# Designing a minibinder for a MepB family protein

The target is a MepB family protein from Glutamicibacter.

Target sequence: MQYAGLRRYLAQRGLPAESIETLELEEQGSDYGAALLRVGQQRWRVRIGRVTATKPGAFVAVWQRGADGQTRPFHDGPELEDLLVFVNEGPHSGVFHFTAQQQVELGIVRSHAQAGKRGFRLYPPWCHELNAQAKRTQRRQAPCFTEL

Starting binder: MFETDEQLRRSMEELIGEFRAAVARGDLEDADNILIVAFRILNGYPRPTPESRRLRRRLRRLRRELARLE

Predicted starting complex, target first:
């Protein structure tokens, strides 16, 4: 299974690995391991953040396609799944777990107040020497982060 | 679902507009994120057409312009 971090995360939460059911593989490019999962009674949207050598942190794509083929952010609402983004960089490993409310607060999804995003950058706590904007983003994301 | 050159062009123009707006307000982090998305959409387009090649050149130019602002 390509989700070793997911198993560690579930263990930390006291959940068995057998509680995972893949509902749908999501096409965000083949490199991302993107899926919609059922975990117990919850639905989780899972992504793998992409680390590059040229910029700190990781990048994740989180978009849907309409019938016309156009990409757009996911939308807020009662059915919005939690978003989990796993990040590995050298010896470091962690997961950002964003509830539906956190996705709204962080501007990740479309809402009344904000357009939402099709992709965004993640700054785990091990990222240092960030510029002022990236430091603010890291701080806002920190409550959602769990080291694995 | 297939994208045509026209669908691709519309998608790219929307993202380029969003990029320019982000730069205008000084949000260079968002501007960069928008370019990364645009390249991923373009990289997923199945055909190398004159239009898709022109759009890639536009995105490369915008990336260079963003690099000068950072």

All structures and binding changes here are computed predictions, not experimental observations.

## E to V at position 18, E to R at position 29, E to Y at position 70

Q: The starting binder is the first template, the best design so far. What happens when three of its glutamates are replaced?

A: The replacements are predicted to diminish binding sharply, and the template stays. In the template, binder E18 forms a salt bridge with target R118, binder E29 hydrogen-bonds to target Y123 and T137, and binder E70 makes no lasting contact. Losing those polar bonds may matter, but the candidate cannot be placed reliably, so the cause is uncertain.

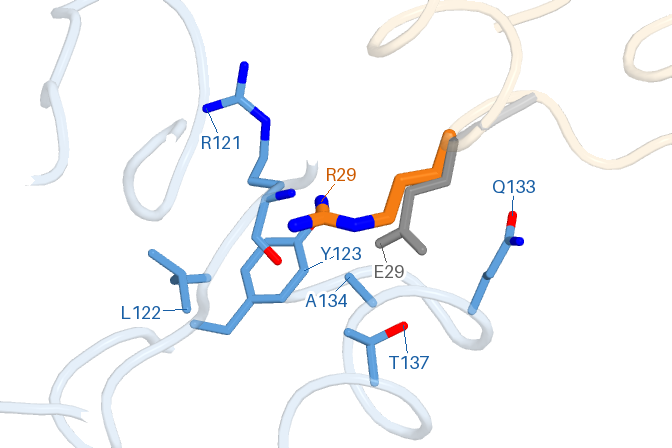
E to R at position 29, overlaid on the template's pose near target Y123, Q133 and T137, with the old side chain gray, the new one orange and target residues blue. Only one of the repeated predictions is pictured each time, with dashes for its possible hydrogen bonds; the discussion ignores those that don't recur across predictions.

## G to M at position 44

Q: What does adding a side chain in the binder's second helix do?

A: It is predicted to boost binding, and this candidate becomes the template. Glycine has no stable contact, whereas methionine rests against target E27, G29 and W63. Its flexible, nonpolar chain probably covers surface that glycine leaves bare.

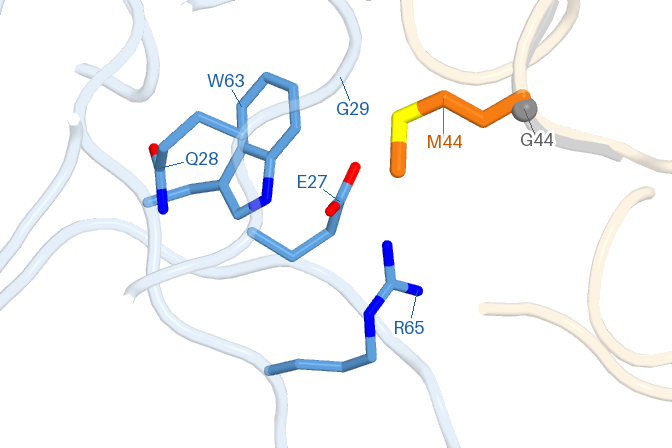
G to M at position 44, beside target E27, G29 and W63.

## I to E at position 36

Q: How does an acid fare at this hydrophobic position in the second helix?

A: Predicted binding hardly moves, so isoleucine stays. Both residues lie against target F59. Glutamate adds a salt bridge to target K55, but binder R40 loses one to target D31, which may cancel the gain.

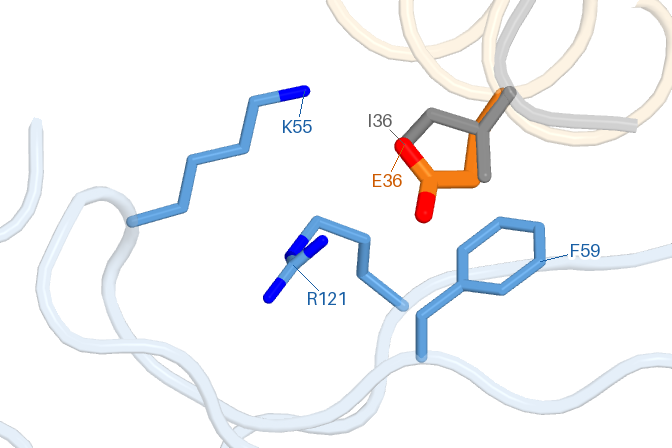
I to E at position 36, near target K55 and F59.

## R to K at position 10

Q: Does it matter which basic residue sits here in the first helix?

A: The model predicts essentially no change, and the template stands. Arginine only grazes target D68 and Q70, and lysine grazes Q70 alone, so little seems to be at stake.

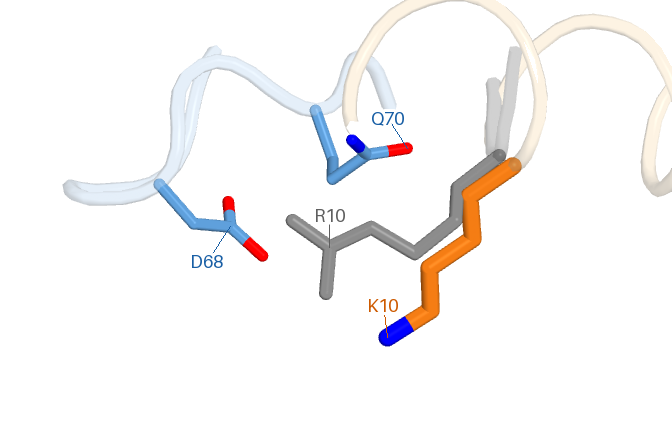
R to K at position 10, near target D68 and Q70.

## I to V at position 41

Q: What follows from shortening this second-helix side chain by one carbon?

A: Binding is predicted to hold steady, and isoleucine is kept. Valine gives up contact with target T71 but still meets target W63, suggesting that the T71 contact is dispensable here.

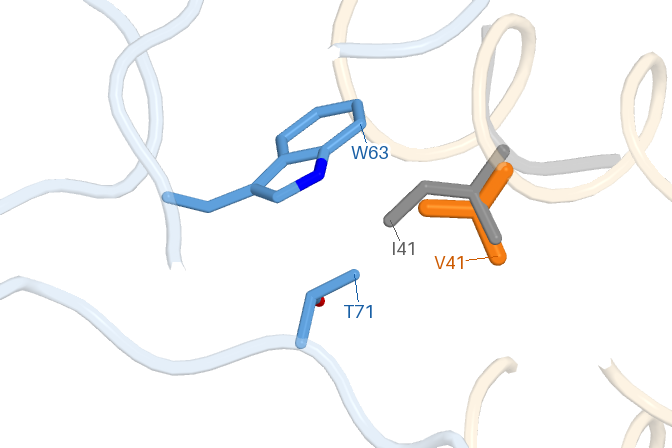
I to V at position 41, facing target W63 and T71.

## D to G at position 30

Q: What is the effect of removing this side chain early in the second helix?

A: Predicted binding stays about level, leaving the template unchanged. The salt bridge to target K117 disappears, and glycine merely brushes target Q133. Either the bridge contributes little or new packing compensates, with binder M1 on target R65 and binder E29 on target Y123.

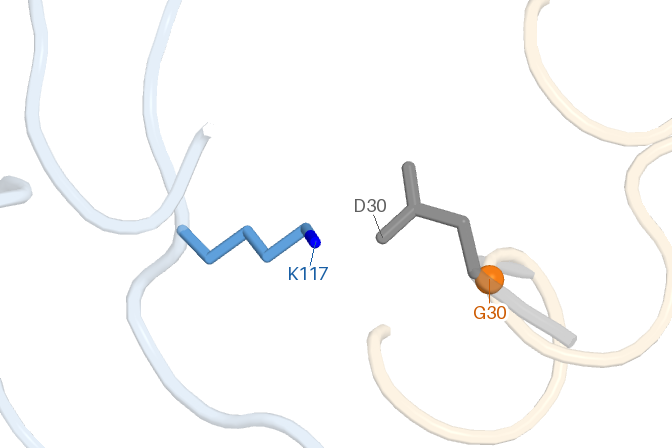
D to G at position 30, near target K117.

## S to Q at position 11

Q: How does a longer polar residue do in the first helix?

A: Glutamine is predicted to boost binding and joins the template. It retains serine's backbone hydrogen bond to target Q70, packs against Q70 and T71, and adds hydrogen bonds to T71, including to its backbone. The longer chain seems to bring an amide within reach of partners that serine misses.

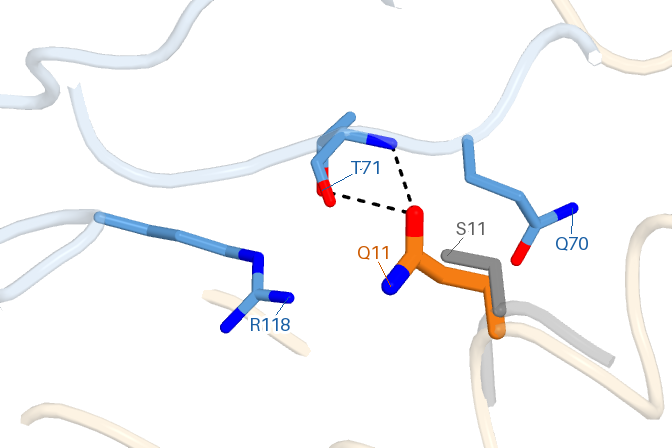
S to Q at position 11, beside target Q70 and T71.

## E to Q at position 14

Q: What if this first-helix acid becomes a neutral amide?

A: No appreciable change in binding is predicted, so glutamate remains. Its salt bridge with target R118 becomes a hydrogen bond. That apparently suffices, perhaps because binder E18 still offers a negative charge nearby.

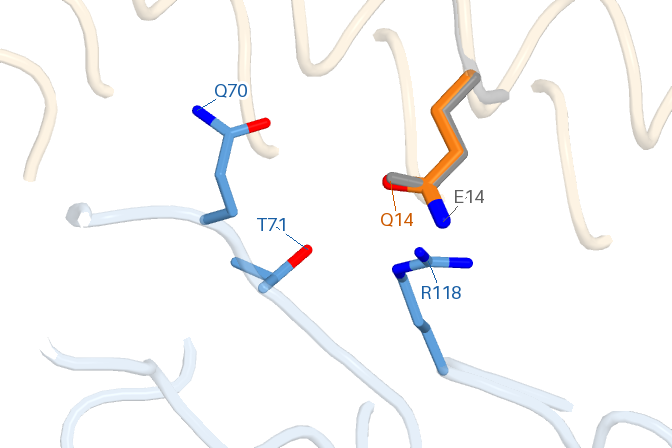
E to Q at position 14, next to target R118.

## R to L at position 10, E to P at position 14, E to P at position 18

Q: How does the first helix respond to a leucine and two prolines?

A: This candidate is predicted to diminish binding and is set aside. Leucine, like arginine, scarcely reaches target Q70, while the prolines remove both salt bridges to target R118. Binder Q7 and Q11 also lose their backbone hydrogen bonds to Q70, though Q11 gains a bond to target G69. Lost charge pairing and helix distortion are both plausible causes.

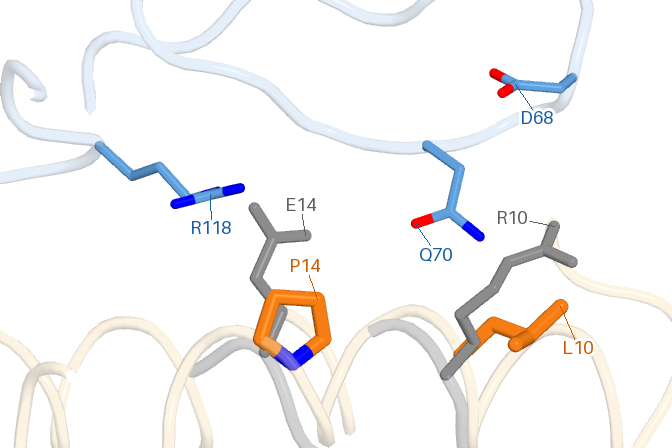
R to L at position 10 and E to P at position 14, near target D68, Q70 and R118.

## I to R at position 36

Q: What does a positive charge do at this second-helix position?

A: It leaves predicted binding much the same and is not adopted. Arginine preserves the packing on target F59 and hydrogen-bonds to target T54, while binder E70 gains a salt bridge to target K55. Repulsion from nearby target R121 may offset these additions.

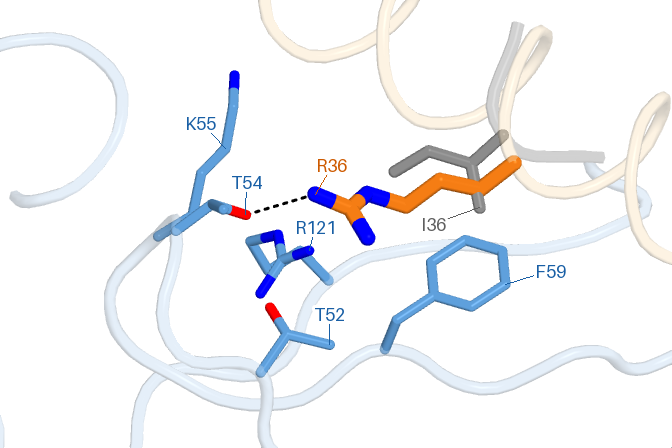
I to R at position 36, among target T54, F59 and R121.

## F to Q at position 2, V to L at position 37, R to I at position 40

Q: What comes of one replacement near the binder's N-terminus and two in its second helix?

A: Together they are predicted to diminish binding greatly, so the template stays. Binder position 2 loses its contact with target Q70. Leucine adds target F59 and G119 to valine's contacts with W63 and R118. Isoleucine keeps arginine's packing but cannot form its bonds to target Q28 and D31. Lost bonds or crowding by leucine could be responsible, but no replacement is tested alone.

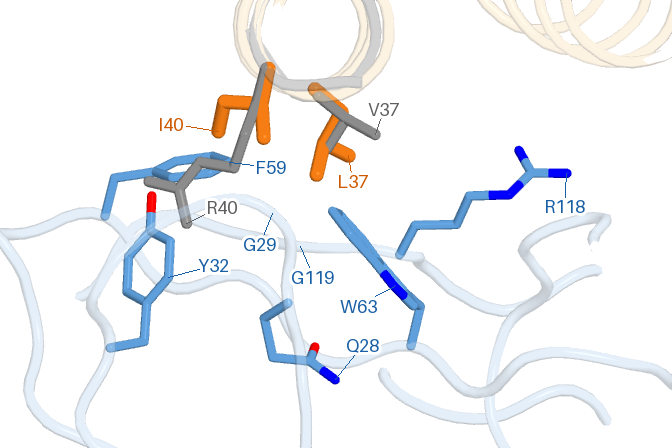
R to I at position 40 and V to L at position 37, near target Q28, F59, W63 and R118.

## E to D at position 18, E to D at position 29, R to Q at position 40

Q: How do two shorter acids and a neutral amide fare across the two helices?

A: The combination is predicted to boost binding, and all three enter the template. Binder D18 keeps the salt bridge to target R118. Binder D29 still touches target Q133 but loses glutamate's hydrogen bonds. Binder Q40 trades arginine's contacts for packing on target S30 and Y32 and a hydrogen bond to Y32. It also removes a positive charge near target R50, which may help, though the credit belongs to the group.

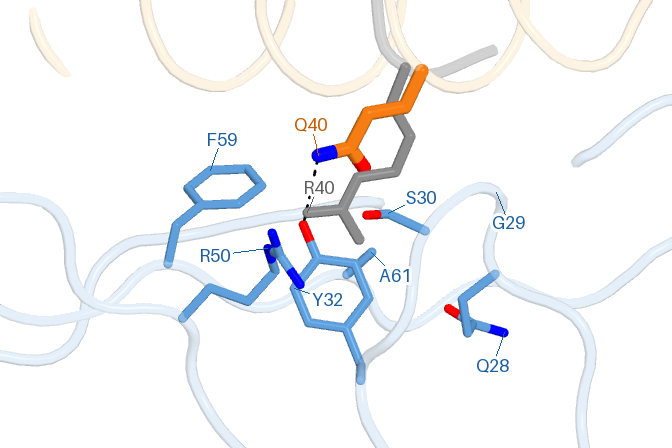
R to Q at position 40, near target S30, Y32 and R50.

## I to V at position 36

Q: Does a smaller branched residue make a difference in the second helix?

A: Predicted binding is practically unchanged, and isoleucine stays. Valine also sits against target F59. Every residue tried here keeps that contact, which may explain the position's tolerance.

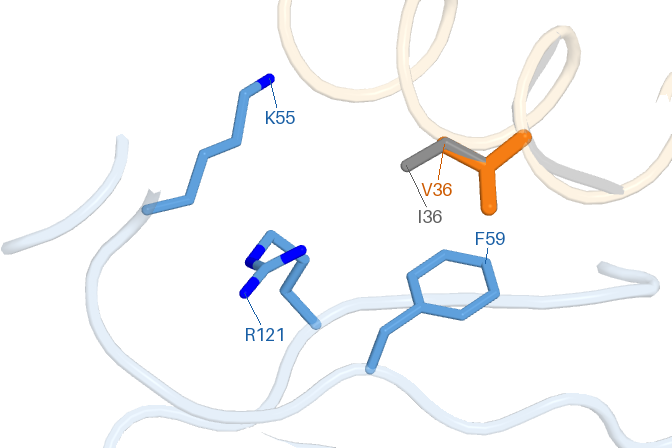
I to V at position 36, against target F59.

## D to K at position 32

Q: What happens when this second-helix charge is reversed?

A: The reversal is predicted to diminish binding, so aspartate is retained. A salt bridge with target K55 gives way to two neighboring positive charges, which probably repel. Binder N33 also loses contact with target F120, and binder Q40 with target Y32.

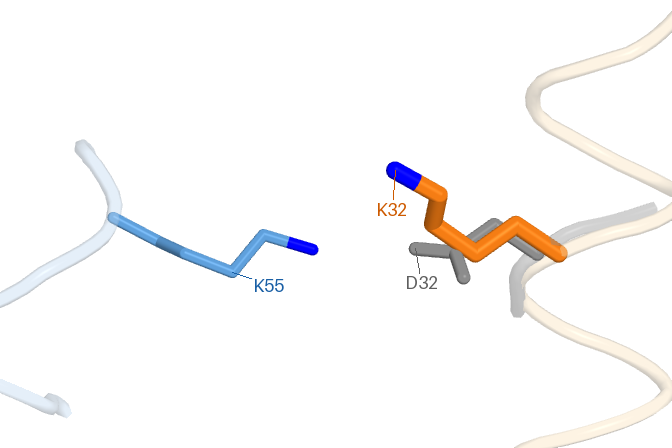
D to K at position 32, beside target K55.

## N to P at position 33, Q to M at position 40, I to K at position 41

Q: What do these three replacements along the second helix do?

A: They are predicted to diminish binding, and none is kept. Proline retains asparagine's contacts with target F59 and F120 and adds R121, but may strain the helix. Methionine leaves target S30 and Y32 for F59, A61 and W63. Lysine loses isoleucine's packing on W63 and hardly reaches target T71. Several contacts with target Q70 vanish too, and new hydrogen bonds to target Q133 and Y123 apparently fail to compensate.

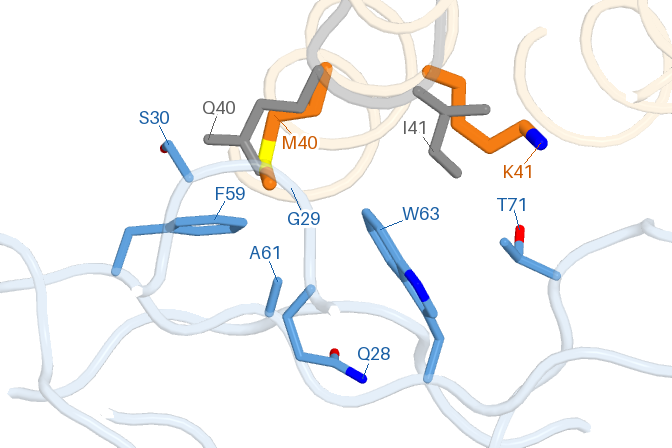
Q to M at position 40 and I to K at position 41, near target F59, A61, W63 and T71.

## D to Q at position 27, Q to F at position 40, M to H at position 44

Q: How does an amide between the helices fare alongside two rings in the second helix?

A: The model expects this set to diminish binding, and the template holds. Binder position 27 loses its hydrogen bond to target Q133. Phenylalanine contacts target D31, Y32 and W63 but lacks glutamine's hydrogen bond. Histidine bonds to target D31 while giving up methionine's packing. Methionine's earlier benefit makes that loss a reasonable suspect, though not a proven one.

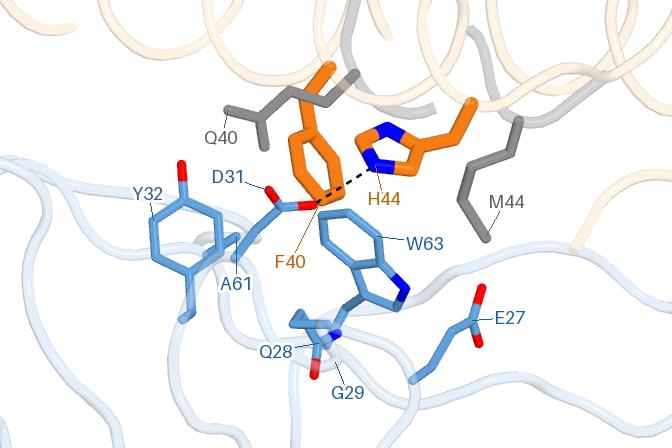
Q to F at position 40 and M to H at position 44, around target E27, D31, Y32 and W63.

## Q to F at position 11

Q: What does an aromatic ring do at this first-helix position?

A: Phenylalanine is predicted to diminish binding severely, so glutamine stays. The ring touches target Q70, T71 and R118, but glutamine's hydrogen bonds are gone, as is the one from binder Q7 to Q70. With serine also behind glutamine, the site appears to reward reach combined with hydrogen bonding.

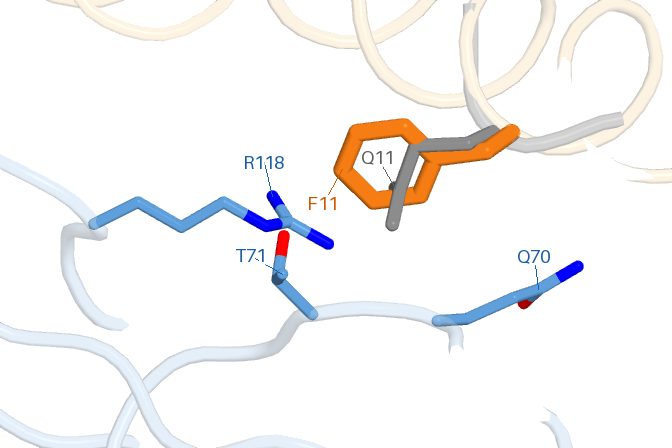
Q to F at position 11, among target Q70, T71 and R118.

## F to Y at position 2, Q to Y at position 40, I to L at position 41

Q: What results from a tyrosine near the N-terminus, plus a tyrosine and a leucine in the second helix?

A: Predicted binding is comparable, and the template is retained. Binder position 2 moves from target Q70 to R65, and leucine keeps isoleucine's contacts with target W63 and T71. Binder Y40 hydrogen-bonds to target D31 instead of Y32 and packs against both, plus W63. These contacts may offset binder M44 losing touch with target G29 and W63.

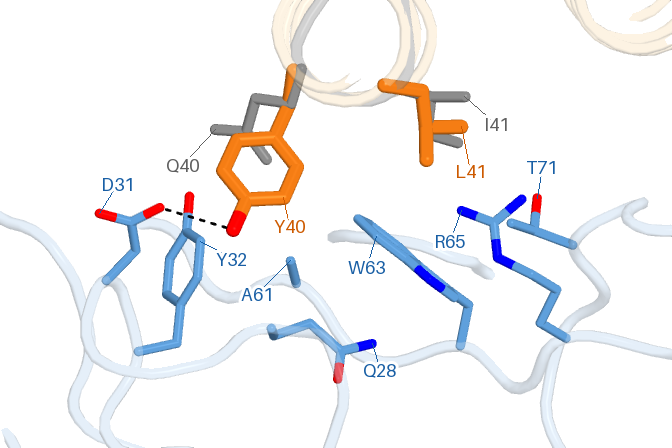
Q to Y at position 40 and I to L at position 41, near target D31, Y32, W63 and T71.

## Q to L at position 7, Q to S at position 40, I to V at position 41

Q: How does a leucine in the first helix combine with two smaller residues in the second?

A: A steep drop in binding is predicted, and the candidate is discarded. Leucine packs against target G69 and Q70, but binder positions 7 and 11 lose their backbone hydrogen bonds to Q70. Serine loses target S30 and Y32, and valine loses W63. Valine alone changed little in an earlier template, so the other replacements, or the combination, are likelier causes.

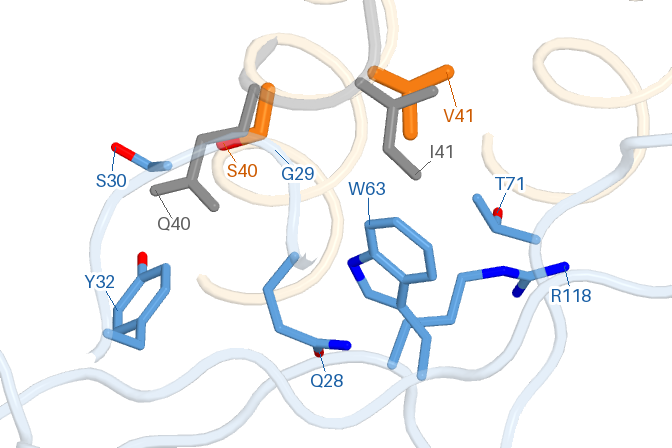
Q to S at position 40 and I to V at position 41, near target S30, Y32, W63 and T71.

## The resulting design

The best design carries five replacements: S to Q at position 11, E to D at positions 18 and 29, R to Q at position 40, and G to M at position 44. Together they are predicted to boost binding greatly over the start, with a confidently modelled interface.

Final binder: MFETDEQLRRQMEELIGDFRAAVARGDLDDADNILIVAFQILNMYPRPTPESRRLRRRLRRLRRELARLE

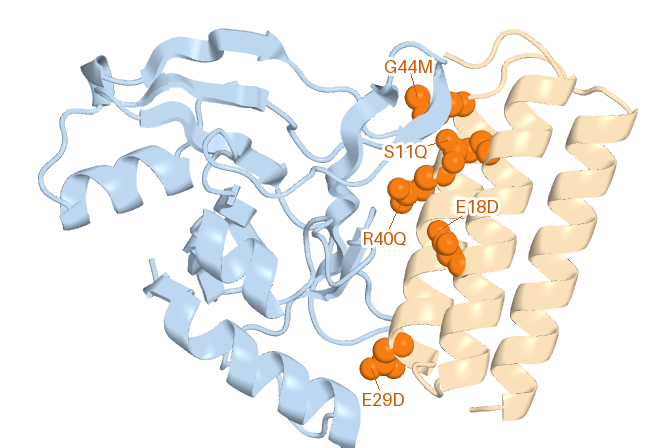
The final complex, with the target pale blue, the binder pale orange and the replaced side chains as orange spheres.

## What the predictions favor

The clearest preferences are glutamine at binder position 11, hydrogen-bonding to target Q70 and T71, and methionine at 44, covering target E27, G29 and W63. Binder Q7 adds a backbone hydrogen bond to Q70.

Acids suit the target's basic residues: binder position 32 pairs with K55, and 14 and 18 with R118, although 14 accepts a neutral amide. Binder V37 and I41 supply nonpolar packing around target F59 and W63. Position 40 seems to suit a neutral hydrogen-bonding residue that reaches target Y32, though it only ever changes alongside others. Positions 10, 30 and 36 tolerate the single replacements tried.

The predictions argue against phenylalanine at binder position 11 and lysine at 32. Less directly, they disfavor helix prolines and combinations that disrupt the hydrogen bonds to target Q70.